User: The target is a bacterial nucleotidyltransferase domain-containing protein.

Target sequence: MKNDLVKMILYGSCARGEFKEHSDVDIALLTKGSRTDSWKYNDKIDEVATKLAMKYFAIVNFVLLPYDEFEEKKSWYGYFKNIDKEGIKLYG

Starting minibinder: SRLNLLRREVMSMSDAEARRKGYEAARRLREALRREDPREGKRIAKELRIYVDRLKNDKQILRLIVGLMEVMIEEGEYGKAERFLQYFIDVLLN

Structure prediction before any mutation:
Amino acid sequence: MKNDLVKMILYGSCARGEFKEHSDVDIALLTKGSRTDSWKYNDKIDEVATKLAMKYFAIVNFVLLPYDEFEEKKSWYGYFKNIDKEGIKLYG
Amino acid sequence: SRLNLLRREVMSMSDAEARRKGYEAARRLREALRREDPREGKRIAKELRIYVDRLKNDKQILRLIVGLMEVMIEEGEYGKAERFLQYFIDVLLN
Repeated sequence: MKNDLVKMILYGSCARGEFKEHSDVDIALLTKGSRTDSWKYNDKIDEVATKLAMKYFAIVNFVLLPYDEFEEKKSWYGYFKNIDKEGIKLYG
Repeated sequence: SRLNLLRREVMSMSDAEARRKGYEAARRLREALRREDPREGKRIAKELRIYVDRLKNDKQILRLIVGLMEVMIEEGEYGKAERFLQYFIDVLLN
């Protein structure tokens, strides 16, 4: 089964308005498919993060989350609940 | 509205035309960021998103960059937004 990116969410300090020159940018990438299917994107994600850091001077931290698991648990699982509550949707 | 008209117009654009229009809008965004004009910056960022959604390739990375620029403009982080705009342009031109 193919993993498709369903949603991108900015969370953490930047989502709370704490944008500073050295603040990390935390991004949740919600993908369809199982957790093992999502691992194939790790090399591409690392490439983008490295390019942003080295060429564009922006520290971006990505986390891959299964979309169905996120939707199921966001009402009660603290980590997902915080992403859902305070996150800023960038896409989806 | 003007954005709704644009959404209809891009449906008939080729991928190459959408890339050209996106590049033209990106240059206008750079000027708005350098003037620190958030109203114009936000308007152009919404324009960029419409062109990006039309593209056959690079859609996901370009969507990410536009979303981040919108947040940065809202927060007054124009220098950071301009760095992300350069990445946007580099991806768009391949």

Reply: Every structure and binding outcome here is a computational prediction, not a measurement.

User: Binder Ile61 touches target Val48, and binder Leu64 touches target Met8, Ile27 and Phe62. Does binding survive I61M+L64Y intact?

Reply: No, predicted binding weakens sharply, leaving no reliable pose. Tyrosine may crowd that hydrophobic patch, though either change could be responsible.

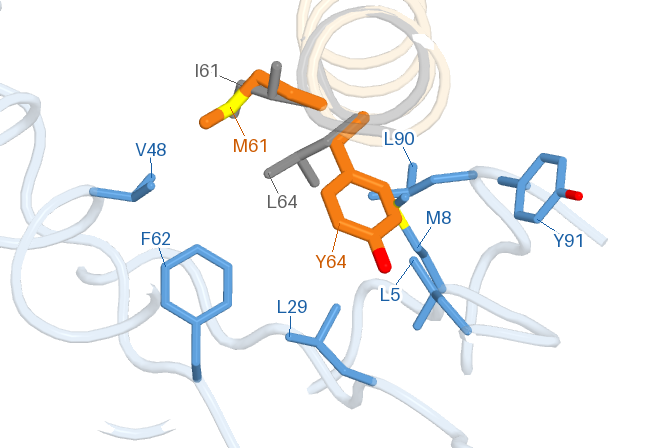
I61M+L64Y overlaid on the parent pose near target Val48 and Phe62, with old side chains gray, new ones orange and target residues blue. Only one of the repeated predictions is pictured each time, with dashes for its possible hydrogen bonds; a bond that most other predictions lack is treated as absent in the text.

User: Binder Phe84 rests against target Leu52 and Ala58. How does F84V fare against the parent sequence?

Reply: It fares far worse in the prediction, with no dependable placement. Valine is probably too short to fill the ring's space.

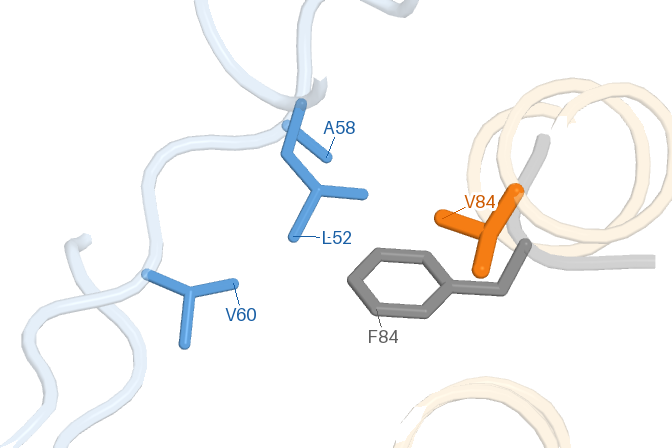
F84V beside target Leu52, Ala58 and Val60.

User: Binder Gln60 touches target Leu5, and binder Gln86 touches target Tyr56. Is Q60N+Q86E an upgrade?

Reply: Yes, a predicted upgrade, and it becomes the parent sequence. Asn60 meets target Leu5 and Met8, while Glu86 only grazes Tyr56. The shorter amide may fit more snugly, but neither change is tested alone.

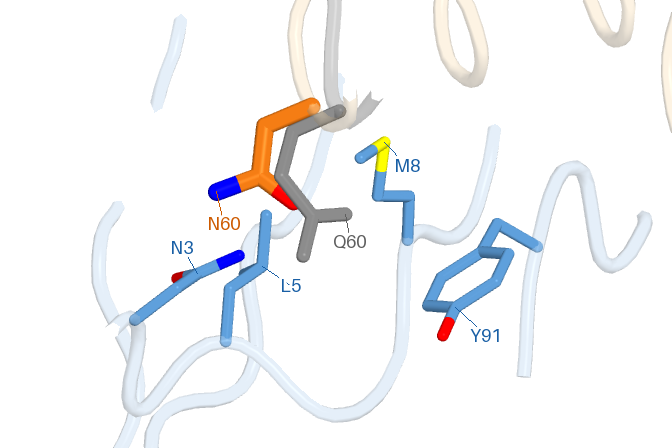
Q60N beside target Asn3, Leu5 and Met8.

User: Binder Gly67 grazes target Leu90, while binder Arg83 forms a salt bridge with target Glu21 and hydrogen-bonds to Tyr56's backbone. What would you anticipate from G67A+R83L?

Reply: A steep decline in predicted binding, without a trustworthy pose. Leucine can make neither polar link, and alanine's added methyl might also interfere.

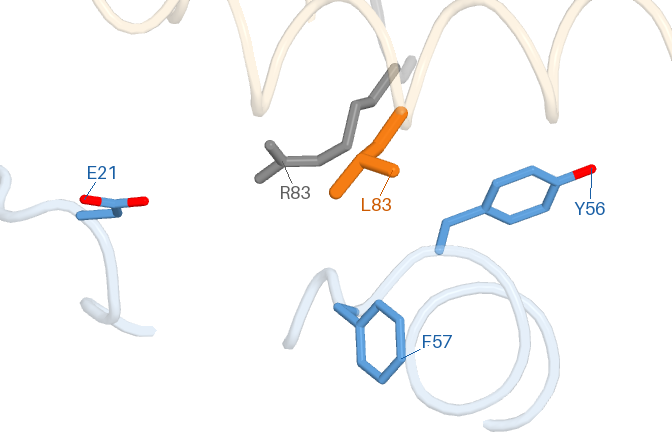
R83L beside target Glu21, Tyr56 and Phe57.

User: Binder Arg83 holds target Glu21 and Tyr56, and binder Glu86 brushes the latter. Is the binder improved by R83Y+E86K?

Reply: It appears not; modelled binding worsens greatly, and no clear pose emerges. Losing the salt bridge may hurt, as may placing lysine near target Lys55.

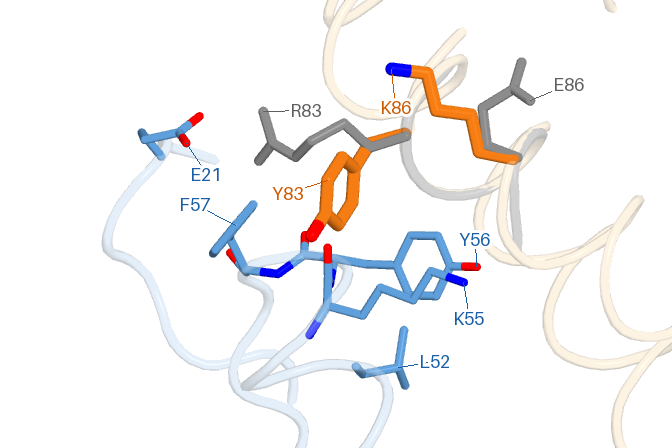
R83Y+E86K overlaid on the parent pose near target Glu21, Lys55 and Tyr56.

User: Binder Met72 lies against target Phe19. With M72R, is binding predicted to drop?

Reply: Yes, it is predicted to drop. Arg72 merely skims target Val25, binder Leu68 leaves target Leu90, and binder Arg83 loses both polar links. A charge seems ill suited to this nonpolar spot.

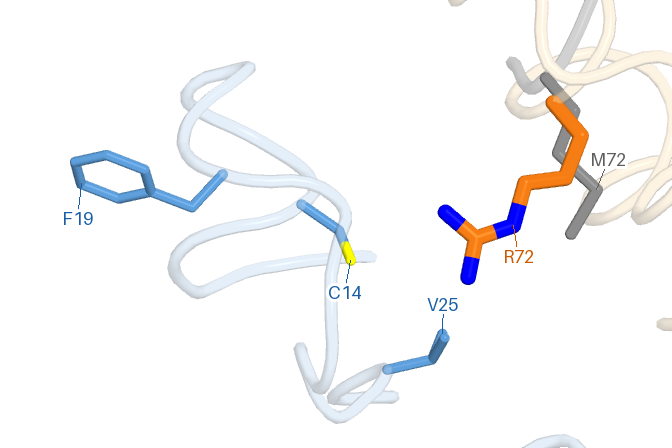
M72R beside target Cys14, Phe19 and Val25.

User: Binder Leu64 meets target Met8, Ile27 and Phe62; binder Val71, on the same helix, meets target Leu10, Phe19 and Ile88. Does binding survive L64V+V71L intact?

Reply: No, it is predicted to weaken greatly. The binder sits differently, with Val64 against target Val25, Ala58 and Val60, and Leu71 against target Lys51. Both remain hydrophobic, suggesting that shape matters too.

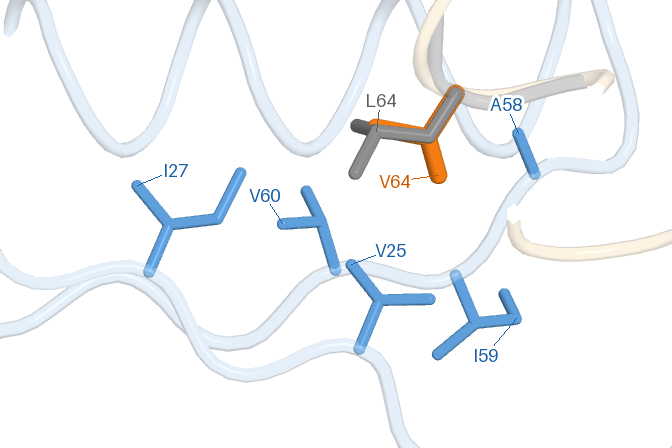
L64V near target Val25, Ala58 and Val60, with the old binder overlaid on the new pose.

User: Binder Glu74 has no steady partner, while binder Tyr87 touches target Lys51, Leu52 and Tyr56. How does E74S+Y87A fare?

Reply: It is predicted to fare worse. Ala87 keeps only Tyr56, although binder Leu68 gains target Val25. Removing the ring from that target helix is the likelier cause.

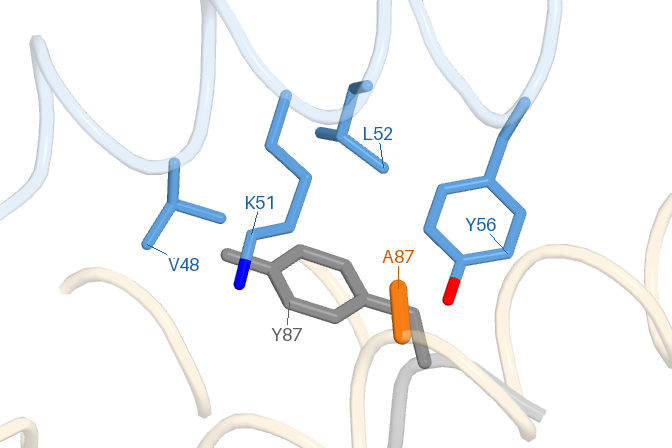
Y87A beside target Lys51, Leu52 and Tyr56.

User: Binder Met72 and Lys80 both touch target Phe19, and the lysine hydrogen-bonds to target Lys20's backbone. Is M72F+K80Y an upgrade?

Reply: Yes, a computed upgrade, and the new parent sequence. Phe72 keeps Phe19, while Tyr80 touches target Val25 and hydrogen-bonds to Ser23's backbone. Binder Arg83 switches its backbone bond to target Phe57, and binder Phe84 and Tyr87 gain target Val60 and Val48, respectively. Together, the rings may better fill the space beside the Phe19 loop.

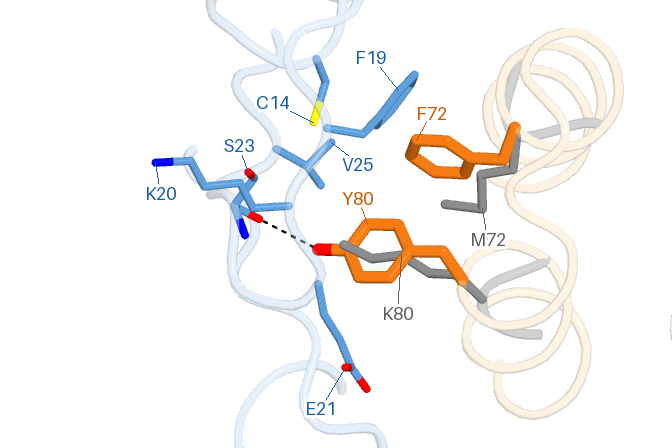
M72F+K80Y beside target Phe19, Ser23 and Val25.

User: Binder Glu86 now rests against target Tyr56, and binder Tyr87 against target Val48, Lys51, Leu52 and Tyr56. What would you anticipate from E86N+Y87F?

Reply: A decline in predicted binding. Both positions keep their partners, so the contacts do not explain it.

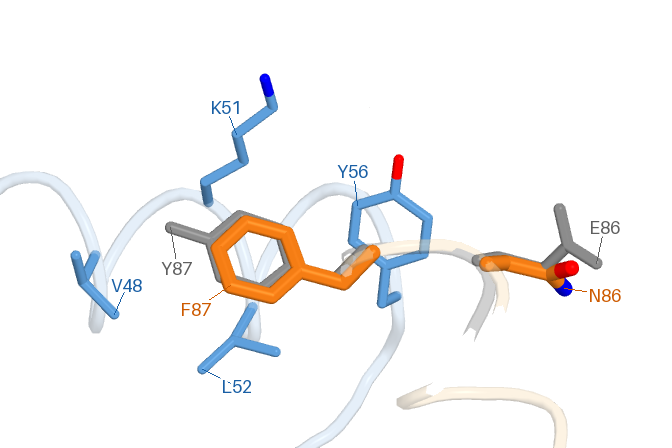
E86N+Y87F beside target Lys51, Leu52 and Tyr56.

User: Binder Tyr87 covers that same patch. Is the binder improved by Y87K?

Reply: It appears not; computed binding is far worse, with no settled pose. Lysine lacks the broad ring and may repel target Lys51.

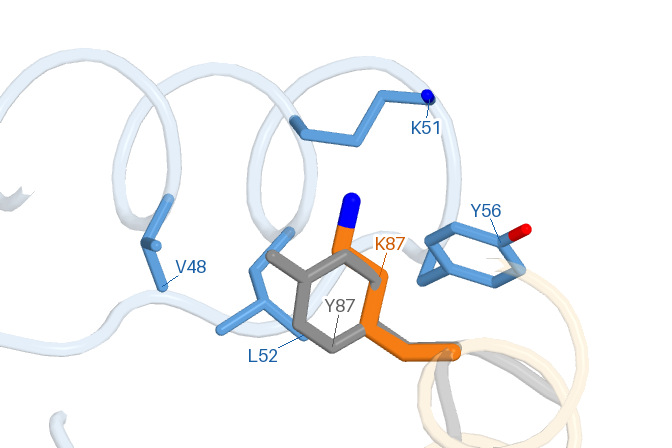
Y87K overlaid on the parent pose near target Val48, Lys51 and Tyr56.

User: Binder Leu64 contacts target Met8, Ile27 and Phe62, and binder Arg83 bonds to target Phe57's backbone. With L64Y+R83K, is binding predicted to drop?

Reply: Yes, the predicted drop is large, and the placement becomes uncertain. Tyrosine may be too bulky, or lysine may miss arginine's hydrogen-bond geometry.

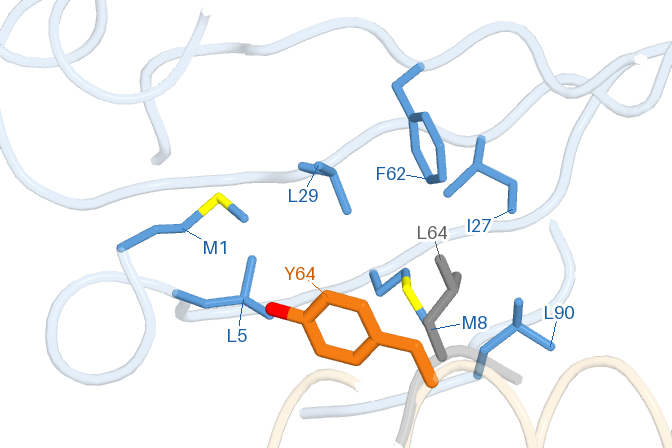
L64Y beside target Met8, Ile27 and Phe62.

User: Binder Leu68 touches target Ile27 and Leu90, and Glu77, in a binder loop, touches target Phe19. Does binding survive L68Y+E77I intact?

Reply: No, modelled binding weakens severely, with no credible pose. Tyrosine could crowd the target's strands, though the loop change may contribute.

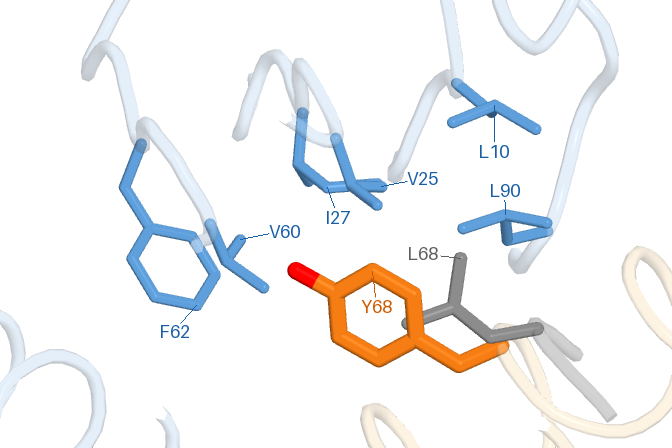
L68Y beside target Ile27 and Leu90.

User: Binder Asp53 has no lasting target contact. How does D53E fare?

Reply: It fares better in the prediction and becomes the parent sequence. Glu53, on the third helix, just reaches target Tyr91, and binder Asn60 picks up target Met8 again. Extra length may help, though such light contact explains little.

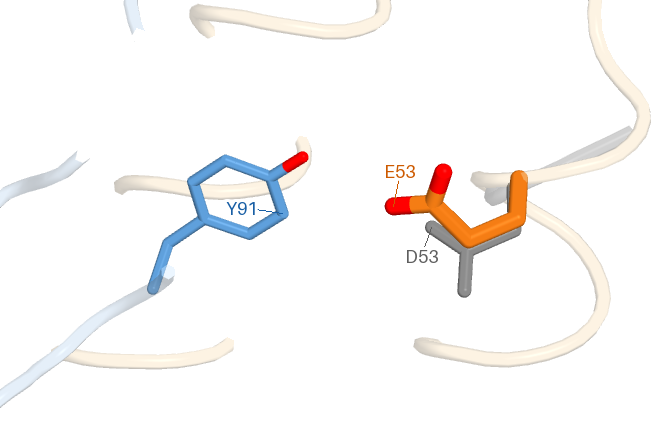
D53E beside target Tyr91.

User: Binder Arg63 touches target Met8 and hydrogen-bonds to Tyr91; binder Phe72 contacts target Cys14, Phe19 and Val25. Is R63F+F72M an upgrade?

Reply: No, a major predicted downgrade. Phe63 touches Tyr91 without the bond, and Met72 keeps only Phe19. Binder Asn60, Leu68 and Tyr80 lose target Met8, Ile27 and Val25, respectively, suggesting that the pair loosens the surrounding fit.

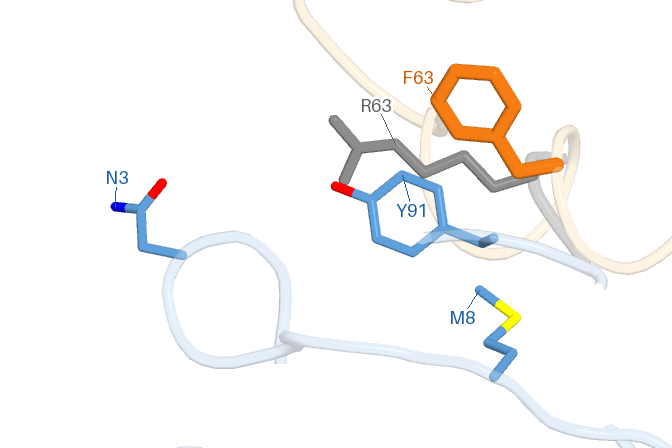
R63F beside target Met8 and Tyr91.

User: Binder Arg83 links to target Glu21 and Phe57, while binder Tyr87 covers target Val48, Lys51, Leu52 and Tyr56. What would you anticipate from R83K+Y87R?

Reply: A large decline in computed binding, with no convincing pose. Positive charge near Lys51 may again be unfavorable, and Lys83 may replace arginine poorly.

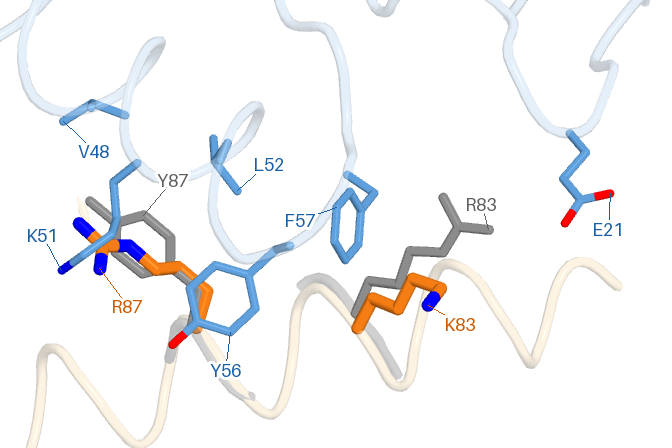
R83K+Y87R overlaid on the parent pose near target Glu21, Lys51 and Phe57.

User: Binder Asn60 hydrogen-bonds to target Asn3 and touches Leu5 and Met8; binder Leu64 meets target Met8, Ile27 and Phe62. Is the binder improved by N60V+L64M?

Reply: It appears not; predicted binding worsens. Val60 touches target Lys2 and Leu5, Met64 keeps leucine's partners, and binder Leu68 gains target Leu10 and Val25. Losing the amide's hydrogen bond is a plausible cause.

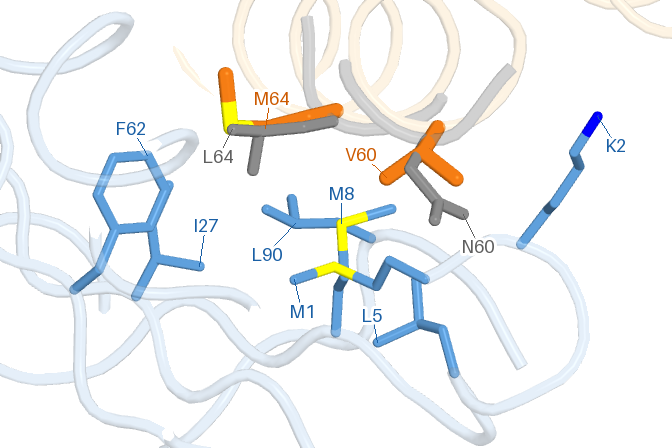
N60V+L64M beside target Lys2, Leu5, Met8 and Phe62.

User: Binder Leu68 touches target Ile27 and Leu90; binder Tyr80 touches target Phe19, Val25 and Ala58 and bonds to Ser23's backbone. With L68F+Y80F, is binding predicted to drop?

Reply: Yes, it is predicted to drop steeply, leaving the pose unresolved. Phe68 may be too large, and Phe80 lacks the hydrogen-bonding hydroxyl; either could matter.

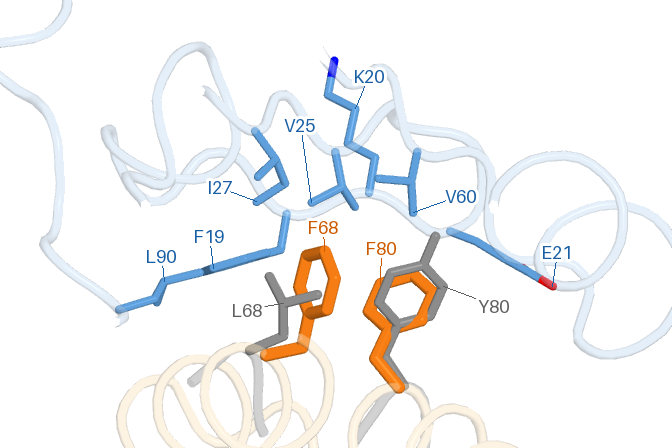
L68F+Y80F beside target Phe19, Val25, Ile27 and Leu90.

User: Which design ranks highest, and what does this target want?

Reply: The best carries D53E+Q60N+M72F+K80Y+Q86E and is predicted to bind far better than the start.

Final sequence: SRLNLLRREVMSMSDAEARRKGYEAARRLREALRREDPREGKRIAKELRIYVERLKNDKNILRLIVGLMEVFIEEGEYGYAERFLEYFIDVLLN

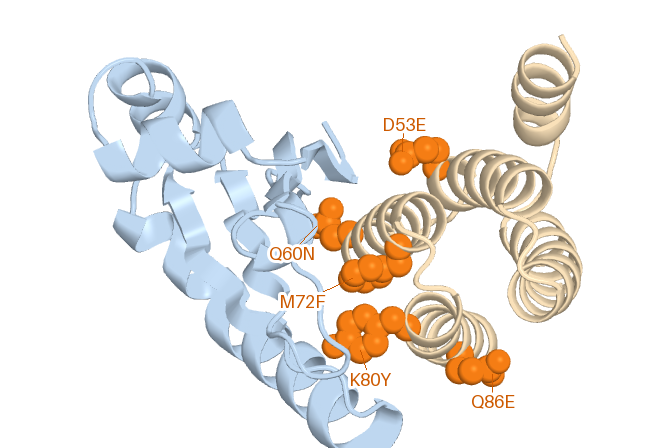
The final complex, with the target pale blue, the binder pale orange and side chains differing from the start as orange spheres.

The predictions favor two binder helices carrying the interface. On the fourth, they favor aliphatic Leu64, Leu68 and Val71 against the target's hydrophobic strands, Phe72 beside target Phe19, and Asn60 and Arg63 hydrogen-bonding to target Asn3 and Tyr91. On the fifth, they favor aromatics: Tyr80 reaching target Ser23's backbone, and Phe84 and Tyr87 around target Leu52. Among these, Arg83 pairs with target Glu21. Outside those helices, binder position 53 does better with glutamate than aspartate.

Single changes argue against valine at binder position 84, arginine at 72 and lysine at 87. Paired changes suggest, less firmly, avoiding rings at 64 and 68, replacing Arg83, or removing the hydrogen-bonding groups at 60, 63 and 80.